Designing a minibinder for a Sphingomonas DUF600 domain-containing protein

Target sequence: MIAIEAPAMTGDAMEQATFDQQRADALIQEIGSEIVRGSKFASRPWERIVVVAEIADRKRLFGYVYWDGNQWEAATPDGFRALTLFQELQAATQVSGKAPWRKCLTRIDRATGKIDVEFDHDGKRWVPDMADPEGFARRLRATDEG

Starting binder: QKRRRRKPAFEFLEMREKDDGITITITITVVYEEDDDDDDEKSILIYIRIHINTKGKSYTFNFTYSSSTGTLTISFSQ

Predicted complex (target, then binder):
């Protein structure tokens, strides 16, 4: 029984062929800019914004805005531009021979100006909890100092 | 002193693309309310907007449901 395959060598070769890091970084900055200047956020004293984009069988956004230390509510970028930018990000981060990510979590911190992005390839993360929206919103907020 | 607390608990924007440039945009907002005098009685407001854009024409349907009144309101515009 041989339990070891060499998937890393295959992955390295594919990553060298197609990943456009410069474009991905530019798209992340453009996504952050699009979100914060949107009507749902531009005039608010937010401390953090979180947006989950699903680009798979369906194309969906949802988000949360956080302020005053412990306040939260649902707030989602309106319009198509943010969603389109996430689709472009998915394409720019696509590695030949690998499935694309299915979900992307973006966190924007006002105090630092930092934009954090996480990818989920399985589609099983960040599932809304209709029975406990407050717990869900607080879990999505998660901080870097963790 | 009797106040309803309204909080958008979920807000989804979903887009579906069909052949020939048809796009369908679905927005769902779920608002939870509590009556301060009856904090066991919760109500849910659901707002759904469906916008269909096809070859330069657009159609909008709005649905509003209130669990406290059982009322569904539907409006349509072009």
């Amino acid at each position: 029984m041989i339990a070891i395959e060499a998937p890393a060598m295959t992955g390295d070769a594919m990553e060298q062929a197609t990943f456009d890091q410069q474009r991905a970084d530019a798209l992340i900055q453009e996504i952050g800019s699009e979100i914060v200047r949107g009507s749902k956020f531009a005039s608010r004293p937010w401390e953090r914004i979180v947006v989950v984009a699903e680009i798979a069988d369906r194309k969906r956004l949802f988000g949360y805005v956080y302020w005053d230390g412990n306040q939260w509510e649902a707030a989602t970028p309106d319009g198509f531009r943010a969603l389109t930018l996430f689709q472009e990000l998915q394409a720019a981060t696509q590695v030949s021979g690998k499935a694309p990510w299915r979900k992307c979590l973006t966190r924007i911190d006002r105090a630092t100006g930092k934009i954090d992005v996480e990818f989920d390839h399985d589609g099983k993360r960040w599932v809304p909890d209709m029975a406990d929206p407050e717990g869900f919103a607080r879990r999505l907020r998660a901080t870097d100092e963790g | 002193q009797k106040r309803r607390r309204r909080k958008p608990a979920f807000e989804f924007l979903e887009m579906r693309e069909k052949d020939d440039g048809i796009t369908i945009t679905i927005t769902i907002t779920v608002v939870y309310e509590e009556d301060d005098d009856d904090d066991d009685e919760k109500s849910i407001l659901i707002y759904i907007r469906i916008h269909i854009n096809t070859k330069g024409k657009s159609y909008t349907f709005n649905f509003t449901y209130s669990s406290s009144t059982g009322t569904l309101t539907i409006s349509f515009s072009q």

All structures and binding effects described here are computed predictions, and none has been measured.

Problem. The template, meaning the best binder so far, is initially the starting design. Its K7 packs against target W72 and hydrogen-bonds to that residue's backbone. A9 contacts target Y64 and P133, F10 lies against P128, D129, M130 and P133, and L13 pairs backbones with L61. What does K7→F/A9→E/F10→M/L13→M do?

Solution. Predicted affinity is much lower. E9 and M13 keep their backbone bonds, but F7 cannot donate lysine's side-chain hydrogen bond, and M10 reaches only P128 and M130. Both losses may contribute.

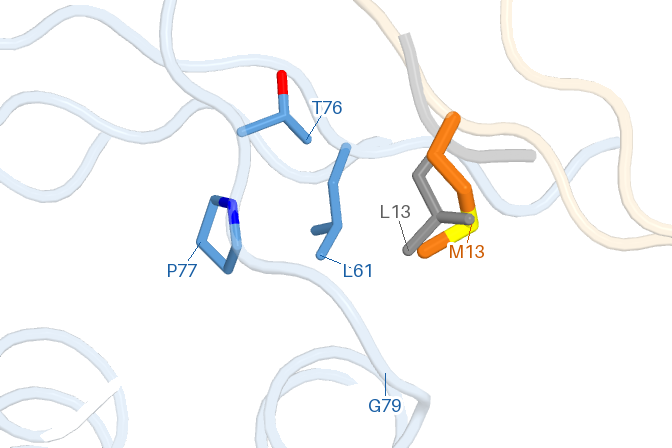
L13→M near target L61, T76, P77 and G79, with the old side chain gray, the new one orange and target residues blue. Each close-up shows one of several predicted models, with close polar atoms joined by dashes; a bond that most other predictions lack is treated as absent in the text.

Problem. Binder P8 rests on target E73 and pairs backbones with A74, while T27, on the second strand, has no lasting target contact. How does P8→K/T27→E fare?

Solution. The mutant is predicted to bind more tightly and becomes the template. K8 keeps proline's contacts and adds packing on A74, though it nears the target's positive K40. E27 makes no stable contact, so position 8 is the likelier, though unproven, source of the gain.

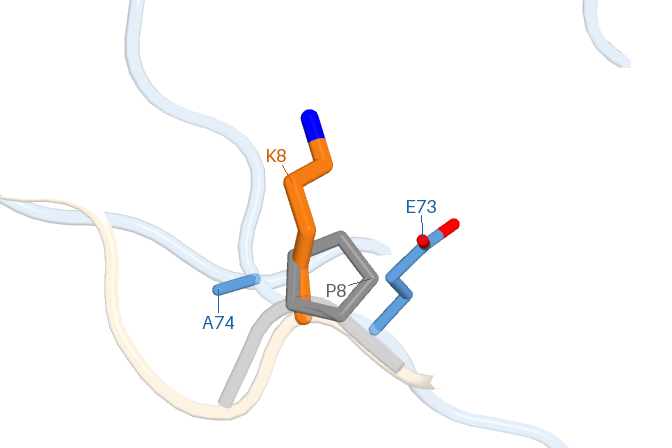
P8→K beside target E73 and A74.

Problem. Binder E11 forms a salt bridge with target K40 and hydrogen bonds with T76. A9 contacts Y64 and P133, L13 contacts L61 and F80, and Y32 contacts M130 and P133. What follows from A9→W/E11→F/L13→D/Y32→V?

Solution. This is expected to be a far weaker binder, and no reliable binding mode emerges. Placing charged aspartate beside the target's hydrophobic L61 and F80 is one plausible cause among the changes.

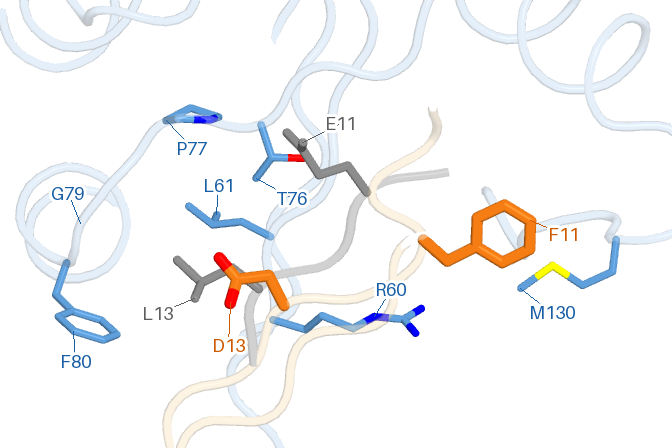
L13→D and E11→F superimposed on the template's pose, near target L61, T76 and F80.

Problem. Binder K8 lies along target E73 and A74, and E11 engages K40 and T76. What happens with K8→Y/E11→Y?

Solution. Predicted affinity is lower. Y8 stops packing on A74. Y11 touches A74 and hydrogen-bonds to K40, but loses the salt bridge and the T76 bonds. The rings may be too bulky together for this stretch.

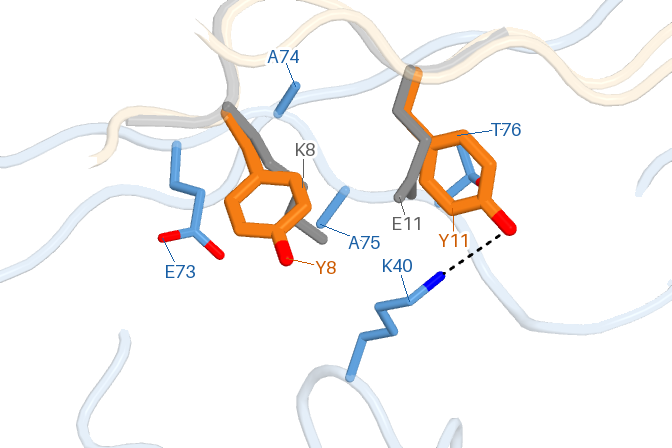
E11→Y and K8→Y near target K40, E73, A74 and T76.

Problem. Binder M15 pairs backbones with target K59 and packs on F80 and L83, while E11 holds K40 and T76. What is the effect of E11→A/M15→V?

Solution. Predicted affinity is about the same, and the template stays. V15 preserves methionine's contacts, and A11 settles against A74 and A75. The K40 salt bridge appears dispensable, perhaps because exposed charges interact nearly as well with water.

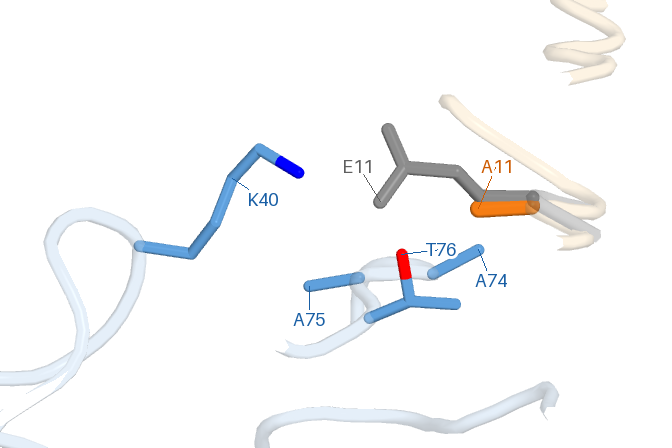
E11→A near target K40, A74, A75 and T76.

Problem. Binder K8 contacts target E73 and A74, and F10 covers the loop around M130 as well as P133. How does K8→I/F10→P compare?

Solution. It is predicted to bind much more weakly, with no trustworthy placement on the target. Proline removes both an aromatic ring and a backbone NH, and probably distorts the strand here, although the isoleucine could also contribute.

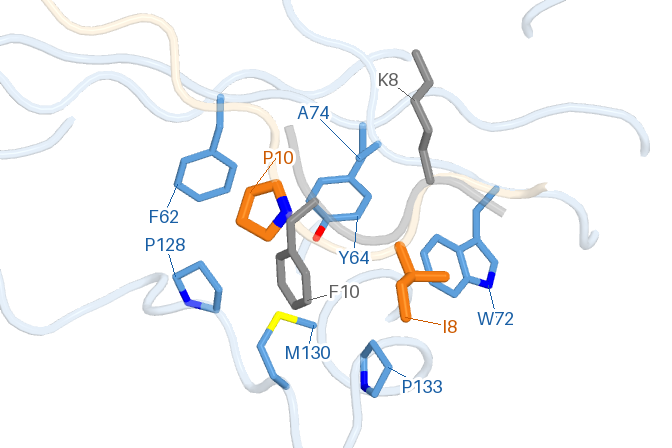
F10→P and K8→I near target F62, W72, A74 and M130.

Problem. Binder F10 and F12 share target P128 and M130, with F12 also on R60 and F62. E11 engages K40 and T76, and M15 touches F80 and L83. What comes of F10→V/E11→D/F12→Y/M15→I?

Solution. A weaker binder is expected. D11 and I15 retain the old contacts, and Y12 hydrogen-bonds to R60. However, V10 touches only M130, and neither V10 nor Y12 reaches P128. Thinner coverage of this nonpolar patch may outweigh the added polar contacts.

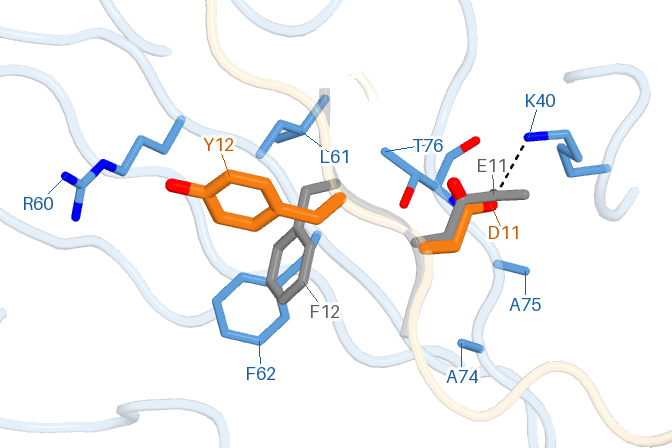
E11→D and F12→Y near target K40, R60, F62 and T76.

Problem. Binder F10 and Y32 both contact target M130 and P133, E11 pairs with K40, and L13 meets L61 and F80. What does F10→I/E11→R/L13→M/Y32→Q do?

Solution. Predicted affinity is lower, and the binder sits differently. R11 forms a salt bridge with E73 but lies near positive K40 and R44. I10 moves to W72, M13 moves to F62, P128 and M130, and Q32 loses steady contact. The displaced strand apparently fits less well.

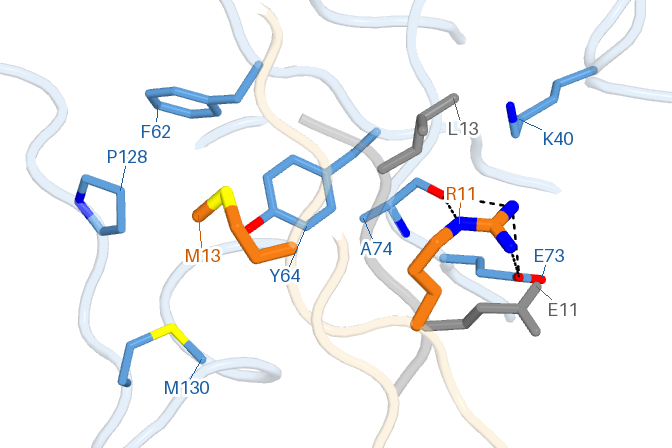
E11→R and L13→M with the template overlaid on the mutant's pose, near target K40, F62, E73 and M130.

Problem. Binder A9 contacts target Y64 and P133, E11 holds K40 and T76, F12 lies on R60, F62, P128 and M130, and L13 meets L61 and F80. How does A9→L/E11→A/F12→E/L13→I fare?

Solution. The mutant is expected to be a stronger binder and becomes the template. L9 packs on W72 and P133, A11 on A74 and A75, and I13 on L61, T76, F80 and L83. E12 forms salt bridges with R58 and R60, and binder E14 gains one with R58, while F10 trades P133 for F62. Better charge matching and hydrophobic packing probably help, but the mutations cannot be credited separately.

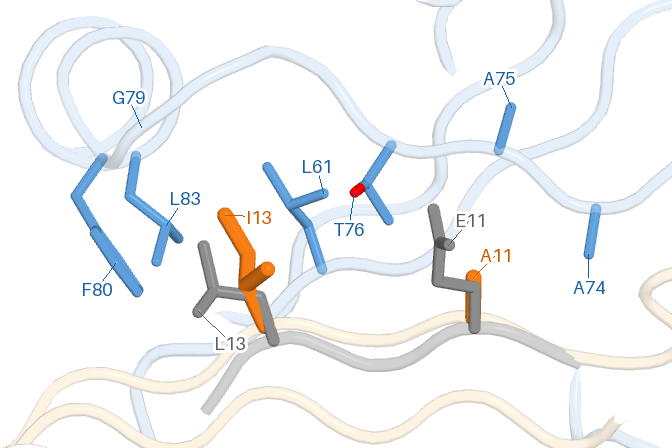
L13→I and E11→A near target L61, A74, A75, F80 and L83.

Problem. Binder K8 lies along target E73 and A74, F10 covers F62, P128 and M130, and I13 packs around L61 and F80. I22 has no regular target contact. What follows from K8→F/F10→L/I13→A/I22→G?

Solution. Predicted affinity is essentially unchanged, so the template remains. F8 and A13 preserve the backbone pairing, L10 still covers P128 and M130, and G22 makes no steady contact. A13 packs only on F80, suggesting that isoleucine's wider reach is not essential.

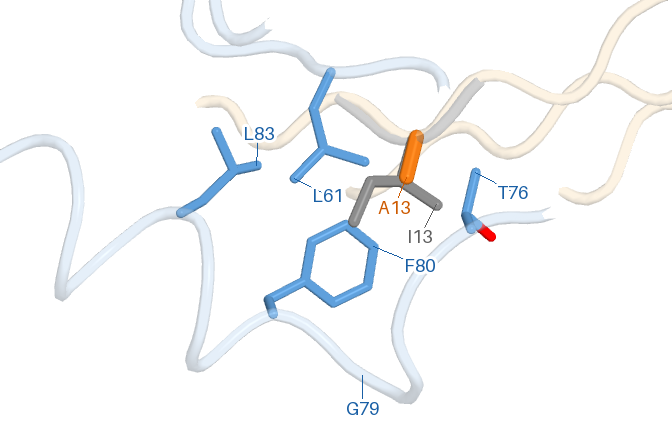
I13→A near target L61, T76, F80 and L83.

Problem. Binder E14 lies against target R58 and R60, forming a salt bridge with R58. K8 pairs with A74, F10 covers P128 and M130, and I13 pairs with L61. What happens with K8→H/F10→L/I13→W/E14→M?

Solution. The mutant is predicted to bind far more weakly. The strand slips by a residue: H8 takes over W72, L9 pairs with A74, and M14 pairs with L61. W13 ends up on F62 and P128. Tryptophan may not fit the old site, while methionine suits its hydrophobic surroundings, which would encourage the slip.

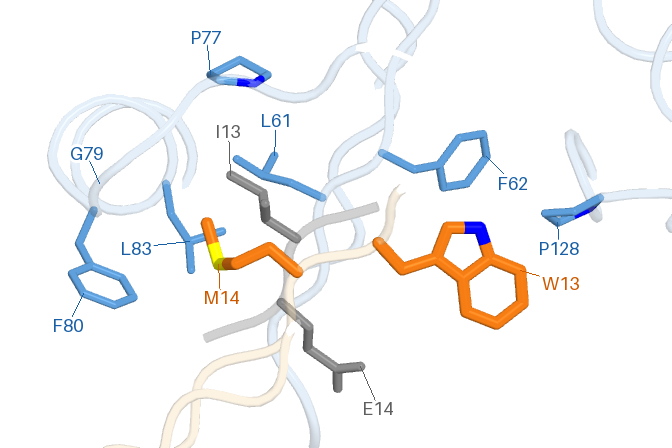
I13→W and E14→M with the template overlaid on the mutant's pose, near target L61, F62, F80 and P128.

Problem. Neither R4, on the binder's first strand, nor T64, on its fourth, consistently touches the target. What is the effect of R4→K/T64→V?

Solution. Predicted affinity hardly moves, and the template is kept. The replacements also lack steady contacts, which likely explains their neutrality.

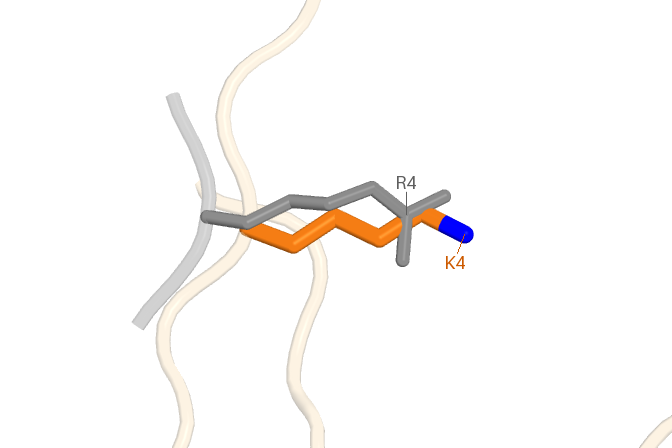
R4→K, with no target residue close enough to draw.

Problem. Binder E12 bridges target R58 and R60, K8 contacts E73 and A74, M15 contacts K59 and F80, and I26 just grazes F80. How does K8→I/E12→F/M15→Y/I26→W compare?

Solution. It is expected to be a weaker binder. I8 and Y15 keep the old contacts, and W26 makes no lasting ones. F12 regains its earlier packing, but the salt bridges at position 12 vanish, as does that of binder E14. This suggests that the target's arginines favor an acid over a ring.

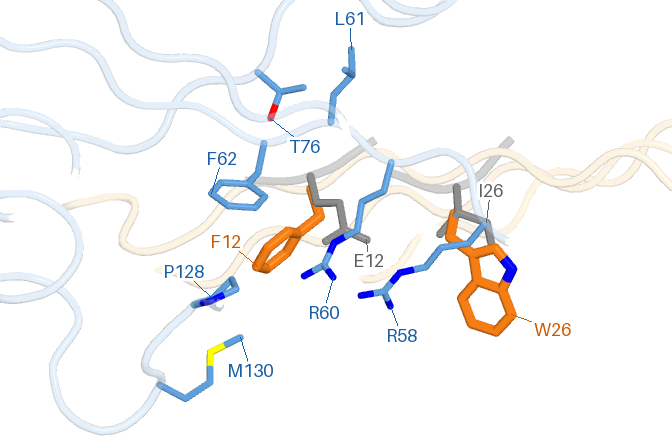
E12→F and I26→W near target R58, R60, F62 and P128.

Problem. Binder K7 holds target W72, A11 rests on A74 and A75, I13 packs around L61 and F80, and E27 only brushes F80. What comes of K7→R/A11→P/I13→L/E27→D?

Solution. Predicted affinity is far lower, and the binding mode is uncertain. Proline is the main suspect, since the other changes are conservative and leucine occupied position 13 in earlier templates. It may disrupt the middle of the binding strand.

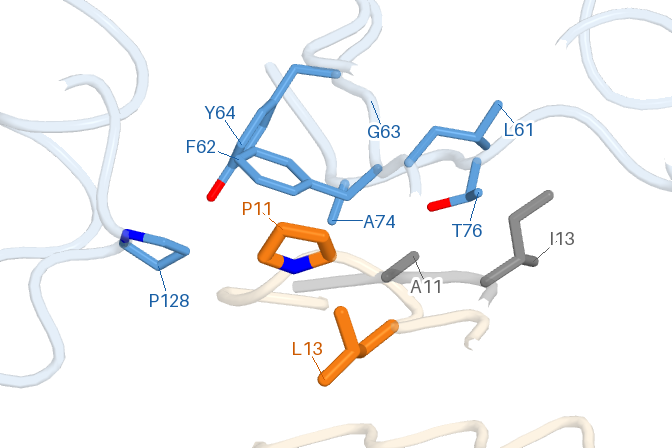
A11→P and I13→L near target L61, F62, A74 and T76.

Problem. Binder I13 pairs with target L61, E14 forms a salt bridge with R58, R16 sits near that same arginine, and V30 packs on M130. What does I13→L/E14→K/R16→Q/V30→I do?

Solution. A much weaker binder is expected. I30 stays on M130, but the first strand slides: K14 now pairs with L61 and Q16 with K59, while L13 moves to R60 and F62. K14 gains a salt bridge with target D78. Repulsion between lysine and the target's arginines plausibly drives the shift.

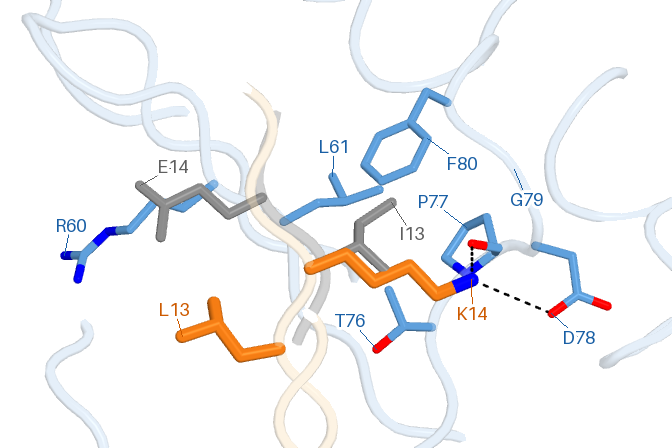
E14→K and I13→L near target R60, L61, D78 and F80.

Problem. Binder E12 and E14 engage target R58 and R60, F10 covers F62, P128 and M130, and E17 makes only glancing contact with K59. How does F10→M/E12→D/E14→Y/E17→D fare?

Solution. It is predicted to bind much more weakly. The shorter D12 bridges only R60, Y14 hydrogen-bonds to R60 but loses the R58 bridge, and M10 touches only M130. Binder I13 also stops packing on L61 and F80. A new salt bridge between D17 and K59 apparently cannot compensate.

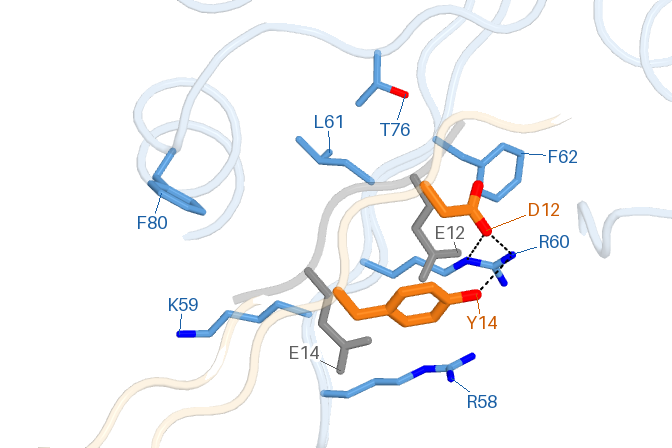
E14→Y and E12→D near target R58, K59 and R60.

Problem. Binder R4 has no stable target contact, while M15 pairs backbones with target K59 and packs on F80. What follows from R4→K/M15→V?

Solution. Predicted affinity is about level, leaving the template in place. K4 makes no lasting contact, and V15 keeps both interactions, so a smaller hydrophobic side chain seems sufficient here.

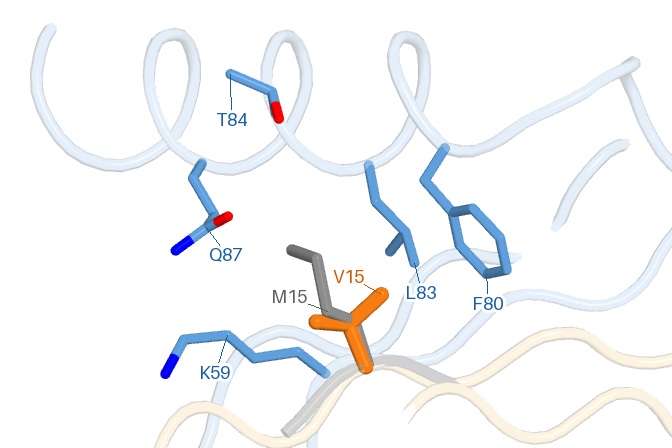
M15→V near target K59, F80 and L83.

The best design overall carries P8→K/A9→L/E11→A/F12→E/L13→I/T27→E and is predicted to bind more tightly than the starting binder.

Final sequence: QKRRRRKKLFAEIEMREKDDGITITIEITVVYEEDDDDDDEKSILIYIRIHINTKGKSYTFNFTYSSSTGTLTISFSQ

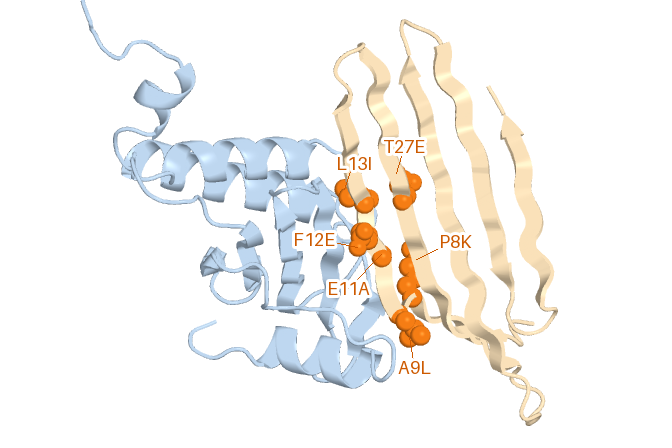
The whole final complex, with the target pale blue, the binder pale orange and side chains that differ from the start shown as orange spheres.

The predictions favor a binder whose first strand carries the interface, with the backbones of positions 8, 13 and 15 paired to target A74, L61 and K59. They favor glutamates at binder positions 12 and 14, facing target R58 and R60, and phenylalanine or leucine at 10, against P128 and M130. In the best design, binder K7 hydrogen-bonds to target W72, and L9 packs on W72 and P133. Alanine suffices at binder position 11, and small to medium hydrophobic side chains suit 13 and 15, beside target F80.

The predictions disfavor proline at binder position 10 or 11, aspartate or tryptophan at 13, and loss of the acid at 14. Each was tried only alongside other mutations, so these cautions remain inferences.